Q: The target is a HicA family toxin from a type II toxin-antitoxin system of Betaproteobacteria.

Target sequence: MSKKDKLLLRLIGPPAPKDFPWSDLLTVMGHCGFVHRCSGGSHFTFEHHSGFRFTVSRTHPGGILKAYQVRDVLEALTMVGALNGEERNG

Starting nanobody: QVQLQESGGGLVQAGGSLRLSCAASGIFSNSTPVAWYRQTPGKQRERIAIILRNGDKLYVDSVKGRFTISRDDAKNTMYLQMNSLIPEDTAVYYCNLIRIRPRDISYFWGRGTQVTVSS

A model of the two together, with the target as the first chain:
């Protein structure tokens, strides 16, 4: 299992991480097919090669993801998985 | 609410095989990550296998090549095929489902099934 795989699994949980560093997020998102742009030093736009896009703002103090950012990132990762195949409704 | 129920555990001789099943009563086909954990007394649960949303399967080194995780979306069931079992595989095995919805992440656990591998 690669370092990048271990970081992804730590992000996913359970439990949801409370101390996930921003730098590790950039590594995980690249691993999952996203490129990023930063404007204003803190506003990151992530774009998946499928065309899906979302934005996350880096908190300056500490550089740690807040709980709602973890949720937003996990939702984005879920969405791009749906673009690789047909979703089934349960 | 999603409810998970494991089955297929039991006593097996070293070198043997078991297939664990985890039946889900809720939304399984939302392409949520599904995983198997195990726990020995006095230790924390450890994730040993996971299917990610994109279908990728990841294993810890101690089970890689011996265990296979799979899912059958039509039956709302996930599986763990356990081959070449060794006494160190003795544990309670739990299935786990991570449901991701807008502004909501939920983790669901089964009740666990005992696997005992005798030498």
């Amino acid at each position: 299992m690669s370092k990048k795989d271990k970081l992804l699994l730590r992000l996913i949980g359970p439990p949801a991480p409370k101390d996930f560093p921003w730098s590790d997020l950039l590594t995980v998102m690249g691993h999952c097919g996203f490129v990023h742009r930063c404007s204003g030093g803190s506003h990151f736009t992530f774009e998946h090669h499928s065309g899906f896009r979302f934005t996350v703002s880096r908190t300056h103090p500490g550089g740690i993801l807040k709980a709602y950012q973890v949720r937003d990132v996990l939702e984005a990762l879920t969405m791009v998985g749906a673009l690789n195949g047909e979703e089934r409704n349960g | 609410q999603v409810q998970l129920q494991e089955s297929g555990g039991g006593l097996v001789q070293a070198g043997g095989s078991l297939r664990l099943s985890c039946a889900a009563s809720g939304i399984f086909s939302n392409s949520t990550p599904v995983a198997w954990y195990r726990q020995t007394p006095g230790k924390q649960r450890e994730r040993i296998a996971i299917i990610l949303r994109n279908g990728d399967k990841l294993y810890v080194d101690s089970v890689k090549g011996r265990f296979t995780i799979s899912r059958d979306d039509a039956k709302n069931t996930m599986y763990l095929q356990m081959n070449s079992l060794i006494p160190e595989d003795t544990a309670v095995y739990y299935c786990n489902l991570i449901r991701i919805r807008p502004r909501d992440i939920s983790y669901f656990w089964g009740r666990g099934t005992q696997v005992t591998v005798s030498s």

All structures and binding changes here are computed predictions, not measurements. What does Arg101→Gly in the nanobody's CDR3 do?

A: Predicted affinity falls. Arg101 has no steady target contact, and the mutant cannot be placed confidently, so contacts do not explain the loss.

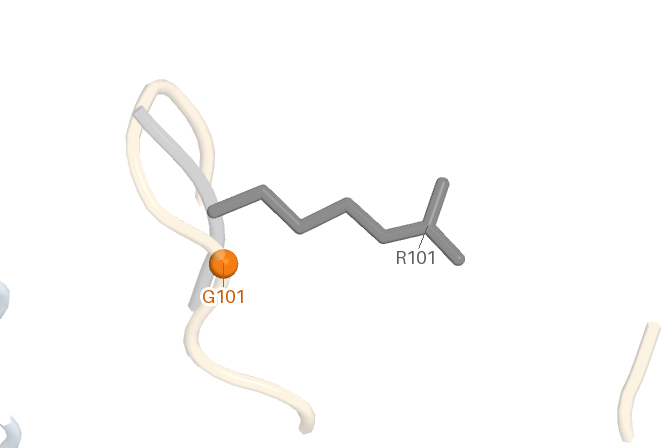
Arg101→Gly, with the old side chain gray and the new orange; target residues, blue in close-ups, are too distant to appear here. The close-ups each come from a single predicted structure, whose polar contacts are dashed; the text goes by what most predictions agree on, which may be fewer bonds.

Q: What about Ile98→Ser, also in CDR3?

A: It lowers predicted affinity. Ile98 rests against target Pro14, and small, polar serine probably covers that nonpolar ring less well, though the mutant's binding geometry is uncertain.

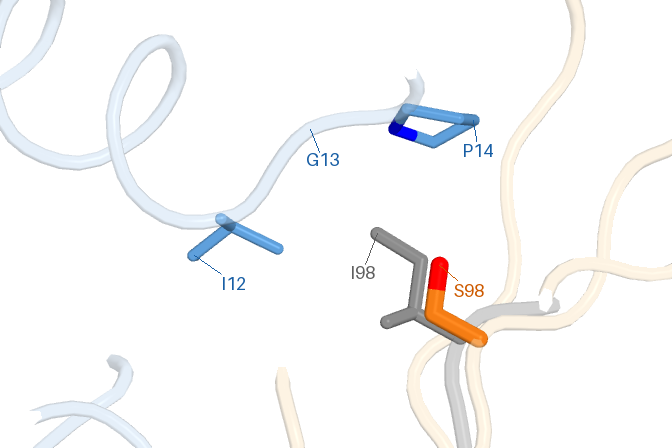
Ile98→Ser beside target Ile12, Gly13 and Pro14.

Q: And Ile50→Trp + Leu58→Ala in CDR2?

A: Predicted affinity drops. Both original residues lie against target Leu9, and Leu58 also meets target Asp5. No reliable pose emerges, but tryptophan may crowd this patch while alanine leaves a gap.

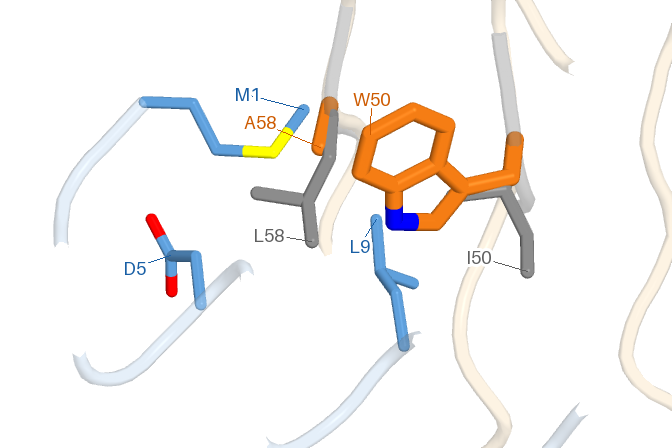
Ile50→Trp + Leu58→Ala, laid onto the earlier pose, near target Met1, Asp5 and Leu9.

Q: How does Leu52→Pro + Ile100→Val fare, across CDR2 and CDR3?

A: It loses predicted affinity. Leu52 only grazes the target, whereas Ile100 sits against target Leu74 and Glu75 on a helix. The new contacts are unclear; a shorter side chain or proline's constrained backbone could be responsible.

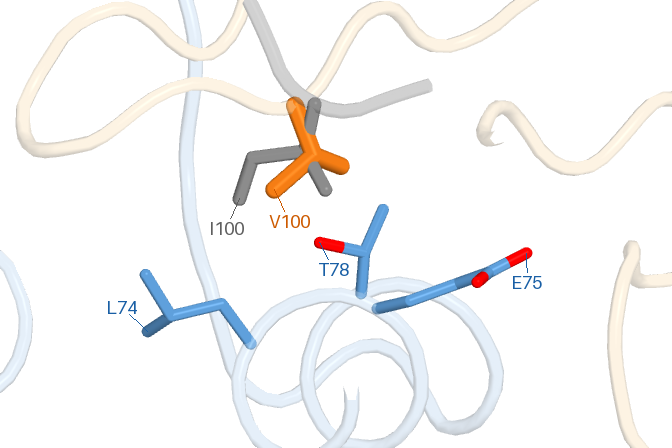
Ile100→Val near target Leu74, Glu75 and Thr78.

Q: What comes of Leu58→Ala + Asn96→Asp + Arg103→Pro + Ile105→Leu?

A: A fall in predicted affinity, with no dependable pose. Originally, Leu58 meets target Asp5 and Leu9, while in CDR3 Asn96 meets target Pro14 and Ile105 meets target Arg71 and Leu74. Arg103 makes only glancing contact. Several patches change together, obscuring the cause.

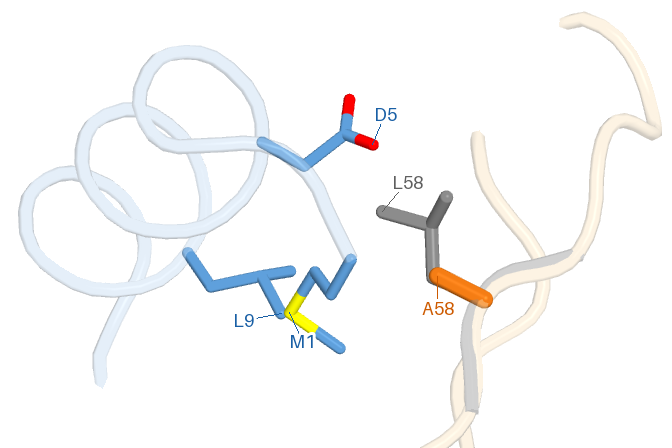
Leu58→Ala, laid onto the earlier pose, near target Met1, Asp5 and Leu9.

Q: And Asn30→Asp + Ile50→Asn + Ile100→Arg + Pro102→Gln, spanning all three CDRs?

A: Predicted affinity falls. Ile50 and Ile100 cover target Leu9 and Leu74 respectively, Pro102 meets target Glu75, and Asn30 brushes target Glu87. Polar replacements may suit those leucines poorly, although the mutant's placement is unresolved.

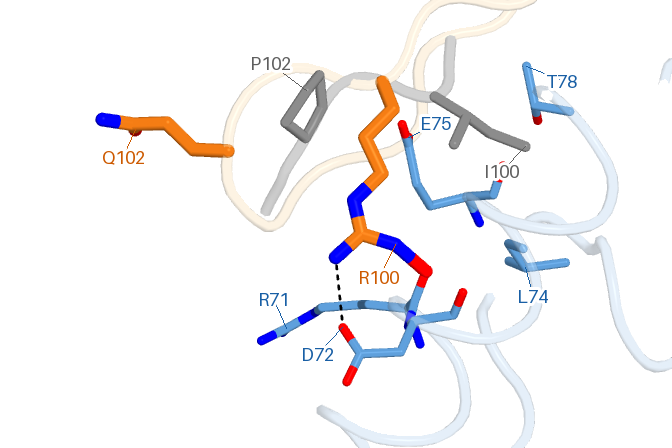
Ile100→Arg + Pro102→Gln near target Arg71, Leu74, Glu75 and Thr78.

Q: What about Ile50→Tyr + Tyr59→His + Ile98→Leu + Ile100→Leu?

A: Predicted affinity declines. The isoleucines contact target Leu9, Pro14 and Leu74, while Tyr59 hardly reaches target Met1. Shape may matter as well as hydrophobicity, but there is no trustworthy mutant structure to support that.

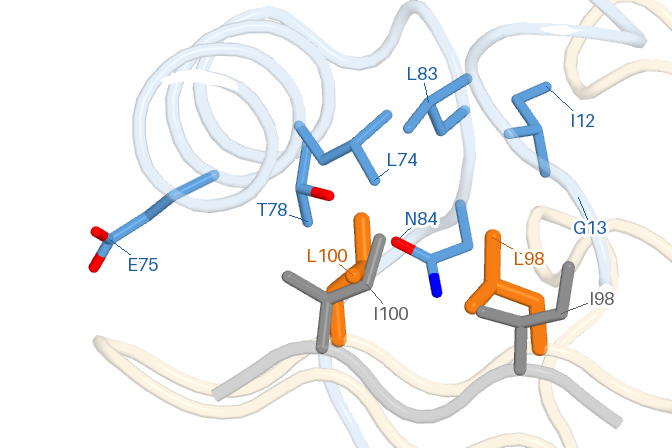
Ile98→Leu + Ile100→Leu near target Ile12, Leu74 and Thr78.

Q: How about Ser29→Thr + Arg53→Ser + Tyr59→Trp + Ile105→Asp?

A: Predicted affinity goes down, and the pose is uncertain. Beforehand, Ser29 in CDR1 meets target Arg88, and Arg53 hydrogen-bonds to the backbone of target Thr78. Replacing Ile105 with a charge beside target Leu74 is one plausible cost.

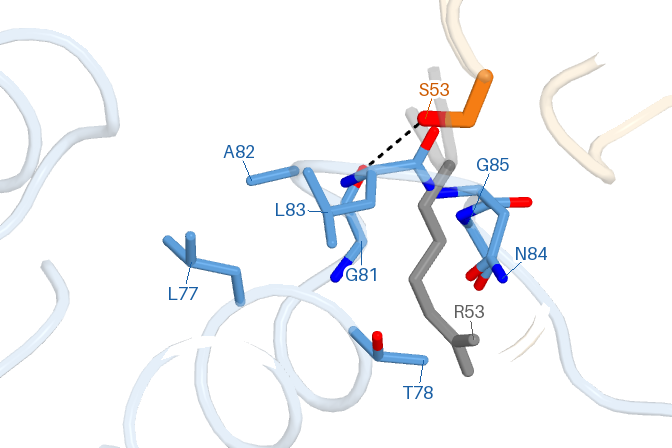
Arg53→Ser near target Leu77, Thr78 and Ala82.

Q: What does Lys57→Ile in CDR2 do?

A: It reduces predicted affinity. Lys57 has no persistent target partner and the mutant has no convincing pose, so the contacts offer no explanation.

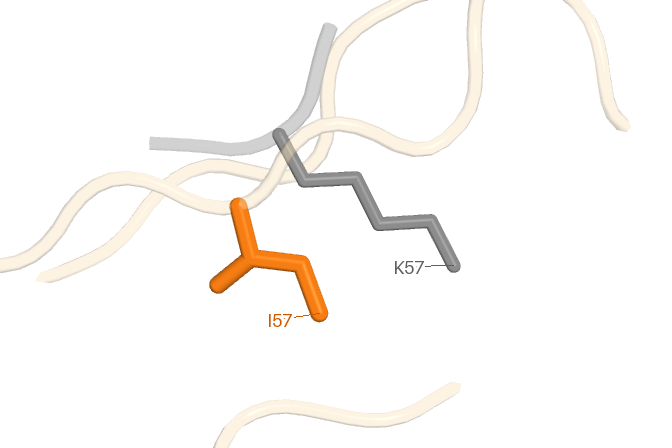
Lys57→Ile, with no target residue close enough to draw.

Q: And Arg53→Asn, in the same loop?

A: Predicted affinity rises, making this the running best. Arginine hydrogen-bonds to the backbone of target Thr78; asparagine instead bonds to the backbone of target Leu77 and nestles against Thr78. The shorter amide may fit this helix end more closely.

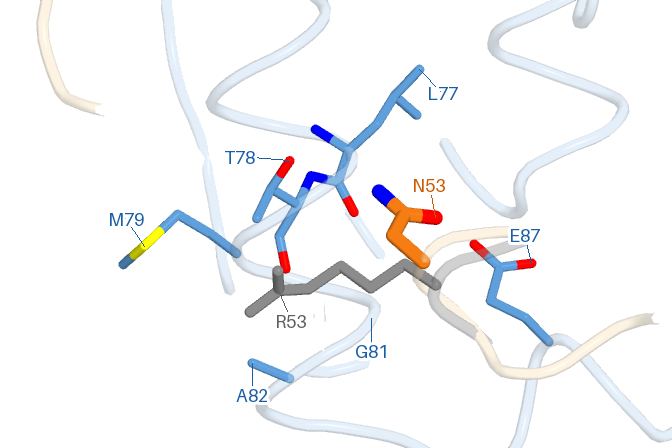
Arg53→Asn near target Leu77, Thr78 and Ala82.

Q: What happens with Ile50→Pro + Asp56→Ala + Ile105→Val + Tyr107→Asn?

A: Predicted affinity falls sharply. Tyr107 in CDR3 hydrogen-bonds to the backbone of target Ile12 and Ala16 and covers target Gly13 and Pro14. Asparagine lacks its ring and reach, and proline may disturb Ile50's seat on target Leu9. With the new contacts unknown, neither can be singled out.

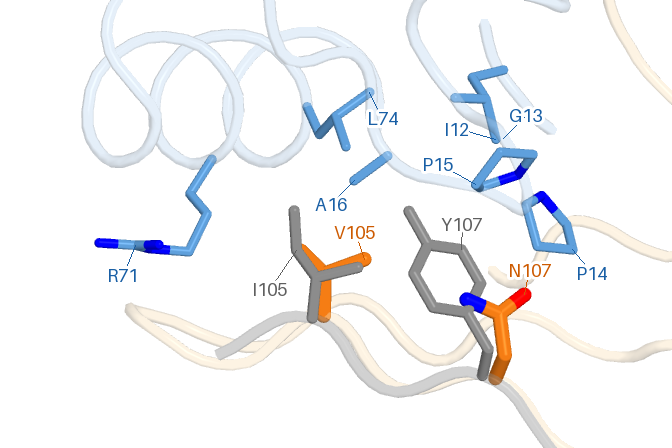
Tyr107→Asn + Ile105→Val near target Ile12, Pro14, Arg71 and Leu74.

Q: And with Ser31→Arg + Pro33→Leu + Asp56→Tyr + Pro102→Arg?

A: Predicted affinity rises sharply, and all four substitutions join the running best. In CDR1, Leu33 reaches target Ile12, where proline had no steady contact. Arg31 brushes target Glu75 and Met79 as well as Thr78, which serine already grazed. Arg102 keeps proline's contact with target Glu75, Tyr56 has no stable partner, and Tyr107 loses its bond to target Ala16. Added hydrophobic contact and positive charge near the glutamate may both help, but neither is isolated.

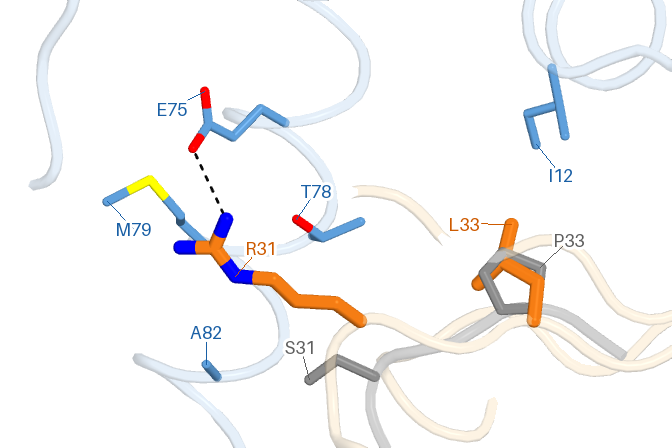
Ser31→Arg + Pro33→Leu near target Ile12, Glu75, Thr78 and Met79.

Q: What about Asn54→Pro + Arg103→Gly, in CDR2 and CDR3?

A: The pair raises predicted affinity and is carried forward. Asn54 only skims target Gly81, whereas Pro54 lies against target Asn84 and Arg88. Gly103 replaces glancing contacts with a hydrogen bond from its backbone to target Arg71, perhaps also easing repulsion between arginines. Elsewhere, binder Asn30 and Leu52 gain backbone-to-backbone bonds with target Gly85 and Asn84 respectively, and Leu33 meets target Leu83. This suggests that the target's C-terminal loop settles against the binder.

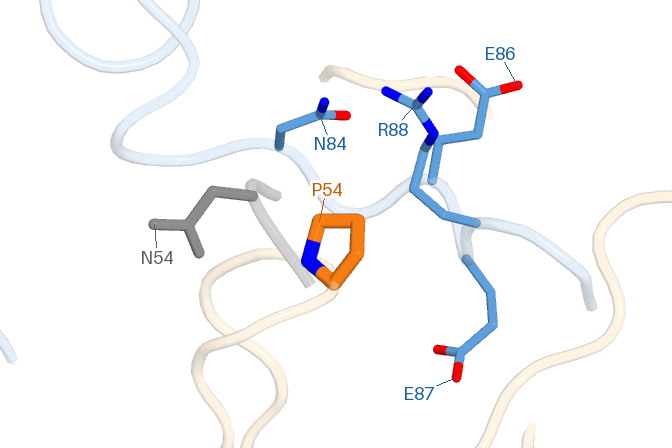
Asn54→Pro, with the old binder laid onto the new pose, near target Asn84 and Arg88.

Q: How does Asp104→Glu in CDR3 fare?

A: Predicted affinity is about unchanged, so the running best stays. Either acid only grazes target Arg71, and the extra length appears to add nothing.

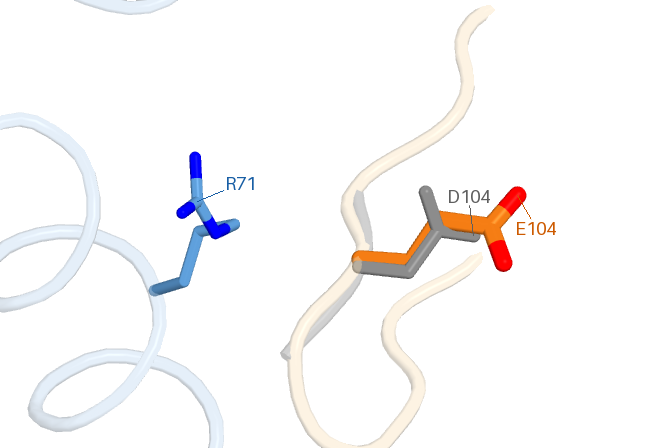
Asp104→Glu beside target Arg71.

Q: And Arg31→Trp + Ile51→Leu + Pro54→Thr + Tyr56→Asn?

A: This mutant's predicted affinity falls. In the running best, Arg31 now forms a salt bridge with target Glu75, and Tyr56 hydrogen-bonds to target Asp5 and His31. Tryptophan lies on the helix but cannot pair charges, Asn56 loses tyrosine's bonds, and Thr54 meets target Gly81 instead of Asn84 and Arg88. Leu51 gives up only a faint contact. The backbone pairing with target Asn84 and Gly85 also disappears, and new hydrogen bonds elsewhere apparently do not compensate.

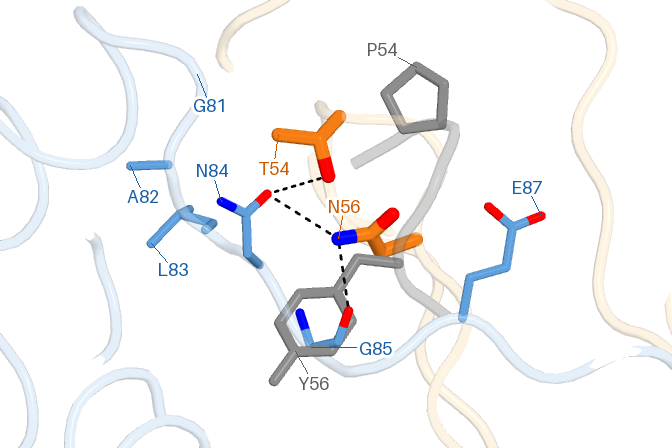
Pro54→Thr + Tyr56→Asn, with the old binder laid onto the new pose, near target Gly81, Asn84 and Gly85.

Q: What does Ile51→Trp + Asn96→Phe + Arg102→Asn + Tyr107→Gly give?

A: Lower predicted affinity. Gly107 loses tyrosine's hydrogen bonds and scarcely reaches target Pro14, while Asn102 loosens the contact with target Glu75. Some packing on target Ile12 and Leu74 goes too. These losses seem to outweigh Trp51's new bond to the backbone of target Asn84; Phe96 simply keeps the Pro14 contact.

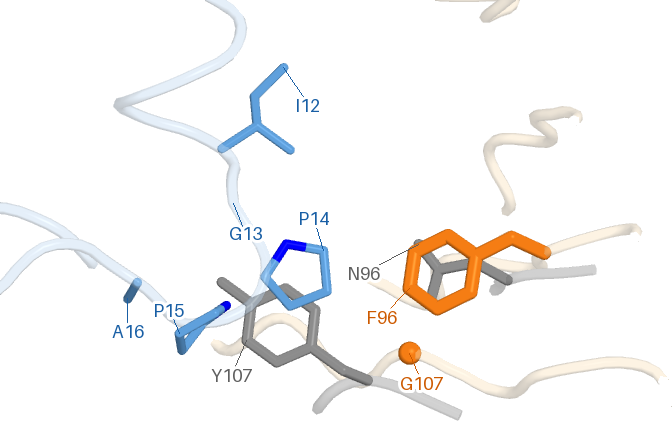
Tyr107→Gly + Asn96→Phe near target Ile12, Pro14 and Ala16.

Q: How about Thr32→Asn + Ile105→Val, in CDR1 and CDR3?

A: Predicted affinity holds roughly level, and neither substitution is kept. Binder residue 32 still skims target Gly85, and valine preserves the contacts with target Arg71 and Leu74, although Tyr107 loses its bond to target Ala16. A smaller branched side chain seems adequate at 105.

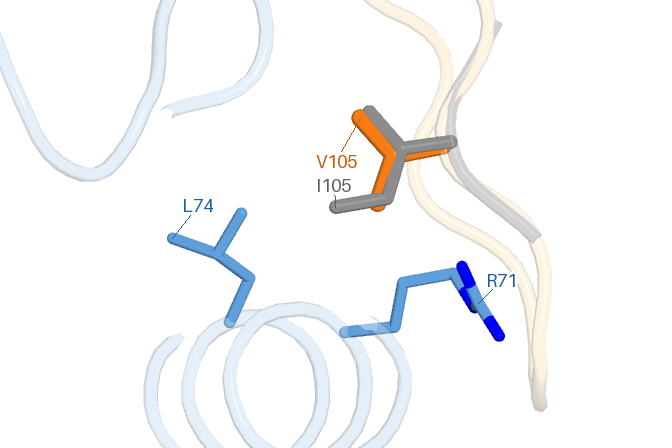
Ile105→Val beside target Arg71 and Leu74.

Q: And Thr32→Asp + Ile50→Val + Leu58→Glu + Ile98→Thr?

A: There is a large fall in predicted affinity. Glu58 leaves target Leu9 for Met1 and puts negative charge near target Asp5, a likely repulsion. Thr98 only brushes target Ile12 and Pro14, which isoleucine covered. Val50 still meets Leu9, and Asp32 has no steady partner. Binder Leu52 and Tyr56 also lose hydrogen bonds, so the cost may be shared.

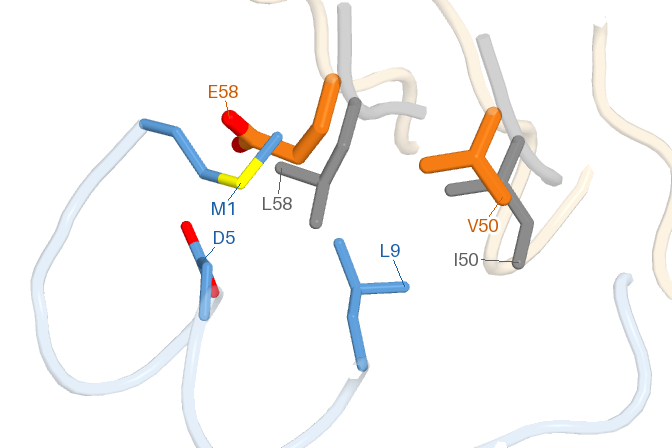
Leu58→Glu + Ile50→Val near target Met1, Asp5 and Leu9.

Q: What about Arg31→Glu + Leu52→Ile + Asn53→Leu + Tyr107→Arg?

A: Predicted affinity falls steeply. Reversing the charge of binder residue 31 removes the salt bridge to target Glu75, and Leu53 lacks the hydrogen bond that Asn53 now makes to the backbone of target Ala82. Arg107 keeps the bond to target Ile12 but loses the one to Ala16, while Ile52 preserves leucine's contacts. The lost polar pairings plausibly contribute together.

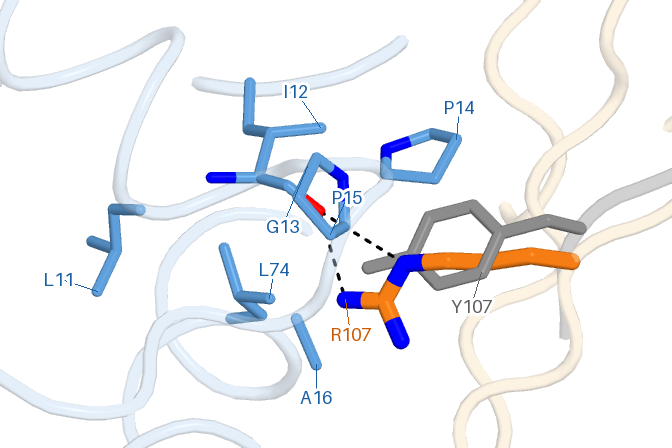
Tyr107→Arg near target Ile12, Pro14 and Ala16.

Q: Which design is best overall?

A: The one carrying Ser31→Arg + Pro33→Leu + Arg53→Asn + Asn54→Pro + Asp56→Tyr + Pro102→Arg + Arg103→Gly. Its predicted affinity is far above the start's, and its interface is modelled with confidence.

Its sequence: QVQLQESGGGLVQAGGSLRLSCAASGIFSNRTLVAWYRQTPGKQRERIAIILNPGYKLYVDSVKGRFTISRDDAKNTMYLQMNSLIPEDTAVYYCNLIRIRRGDISYFWGRGTQVTVSS

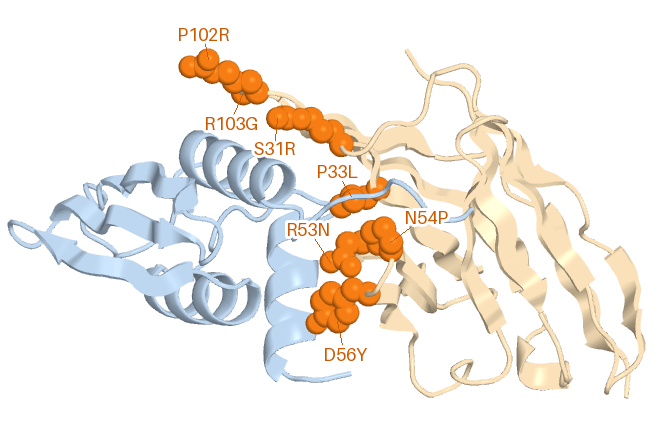
The final complex, with the target pale blue, the binder pale orange and side chains that differ from the start as orange spheres.

Q: What does this target want from a binder?

A: The predictions favor nonpolar cover on three patches. Binder Ile50 and Leu58 cover target Leu9. Binder Leu33, Ile98 and Tyr107, with framework Tyr37 and Trp109, surround target Ile12 and Pro14. Binder Ile100 and Ile105 cover target Leu74, with valine tolerated at 105.

Around these, they favor matched polar partners: binder Arg31 for target Glu75, Tyr56 for target Asp5 and His31, and Asn53 and Tyr107 for the target's backbone. Binder Pro54 and Gly103 together accompany backbone pairing with target Asn84 and Gly85. Only Arg53→Asn is shown to help alone; the other gains belong to groups.

The predictions argue against acids facing target Asp5 or Glu75, small or polar replacements for binder Ile98, and losing Tyr107, though most of that evidence comes from combined substitutions. Even binder Lys57 and Arg101, which lack steady target contacts, should not be assumed free to change.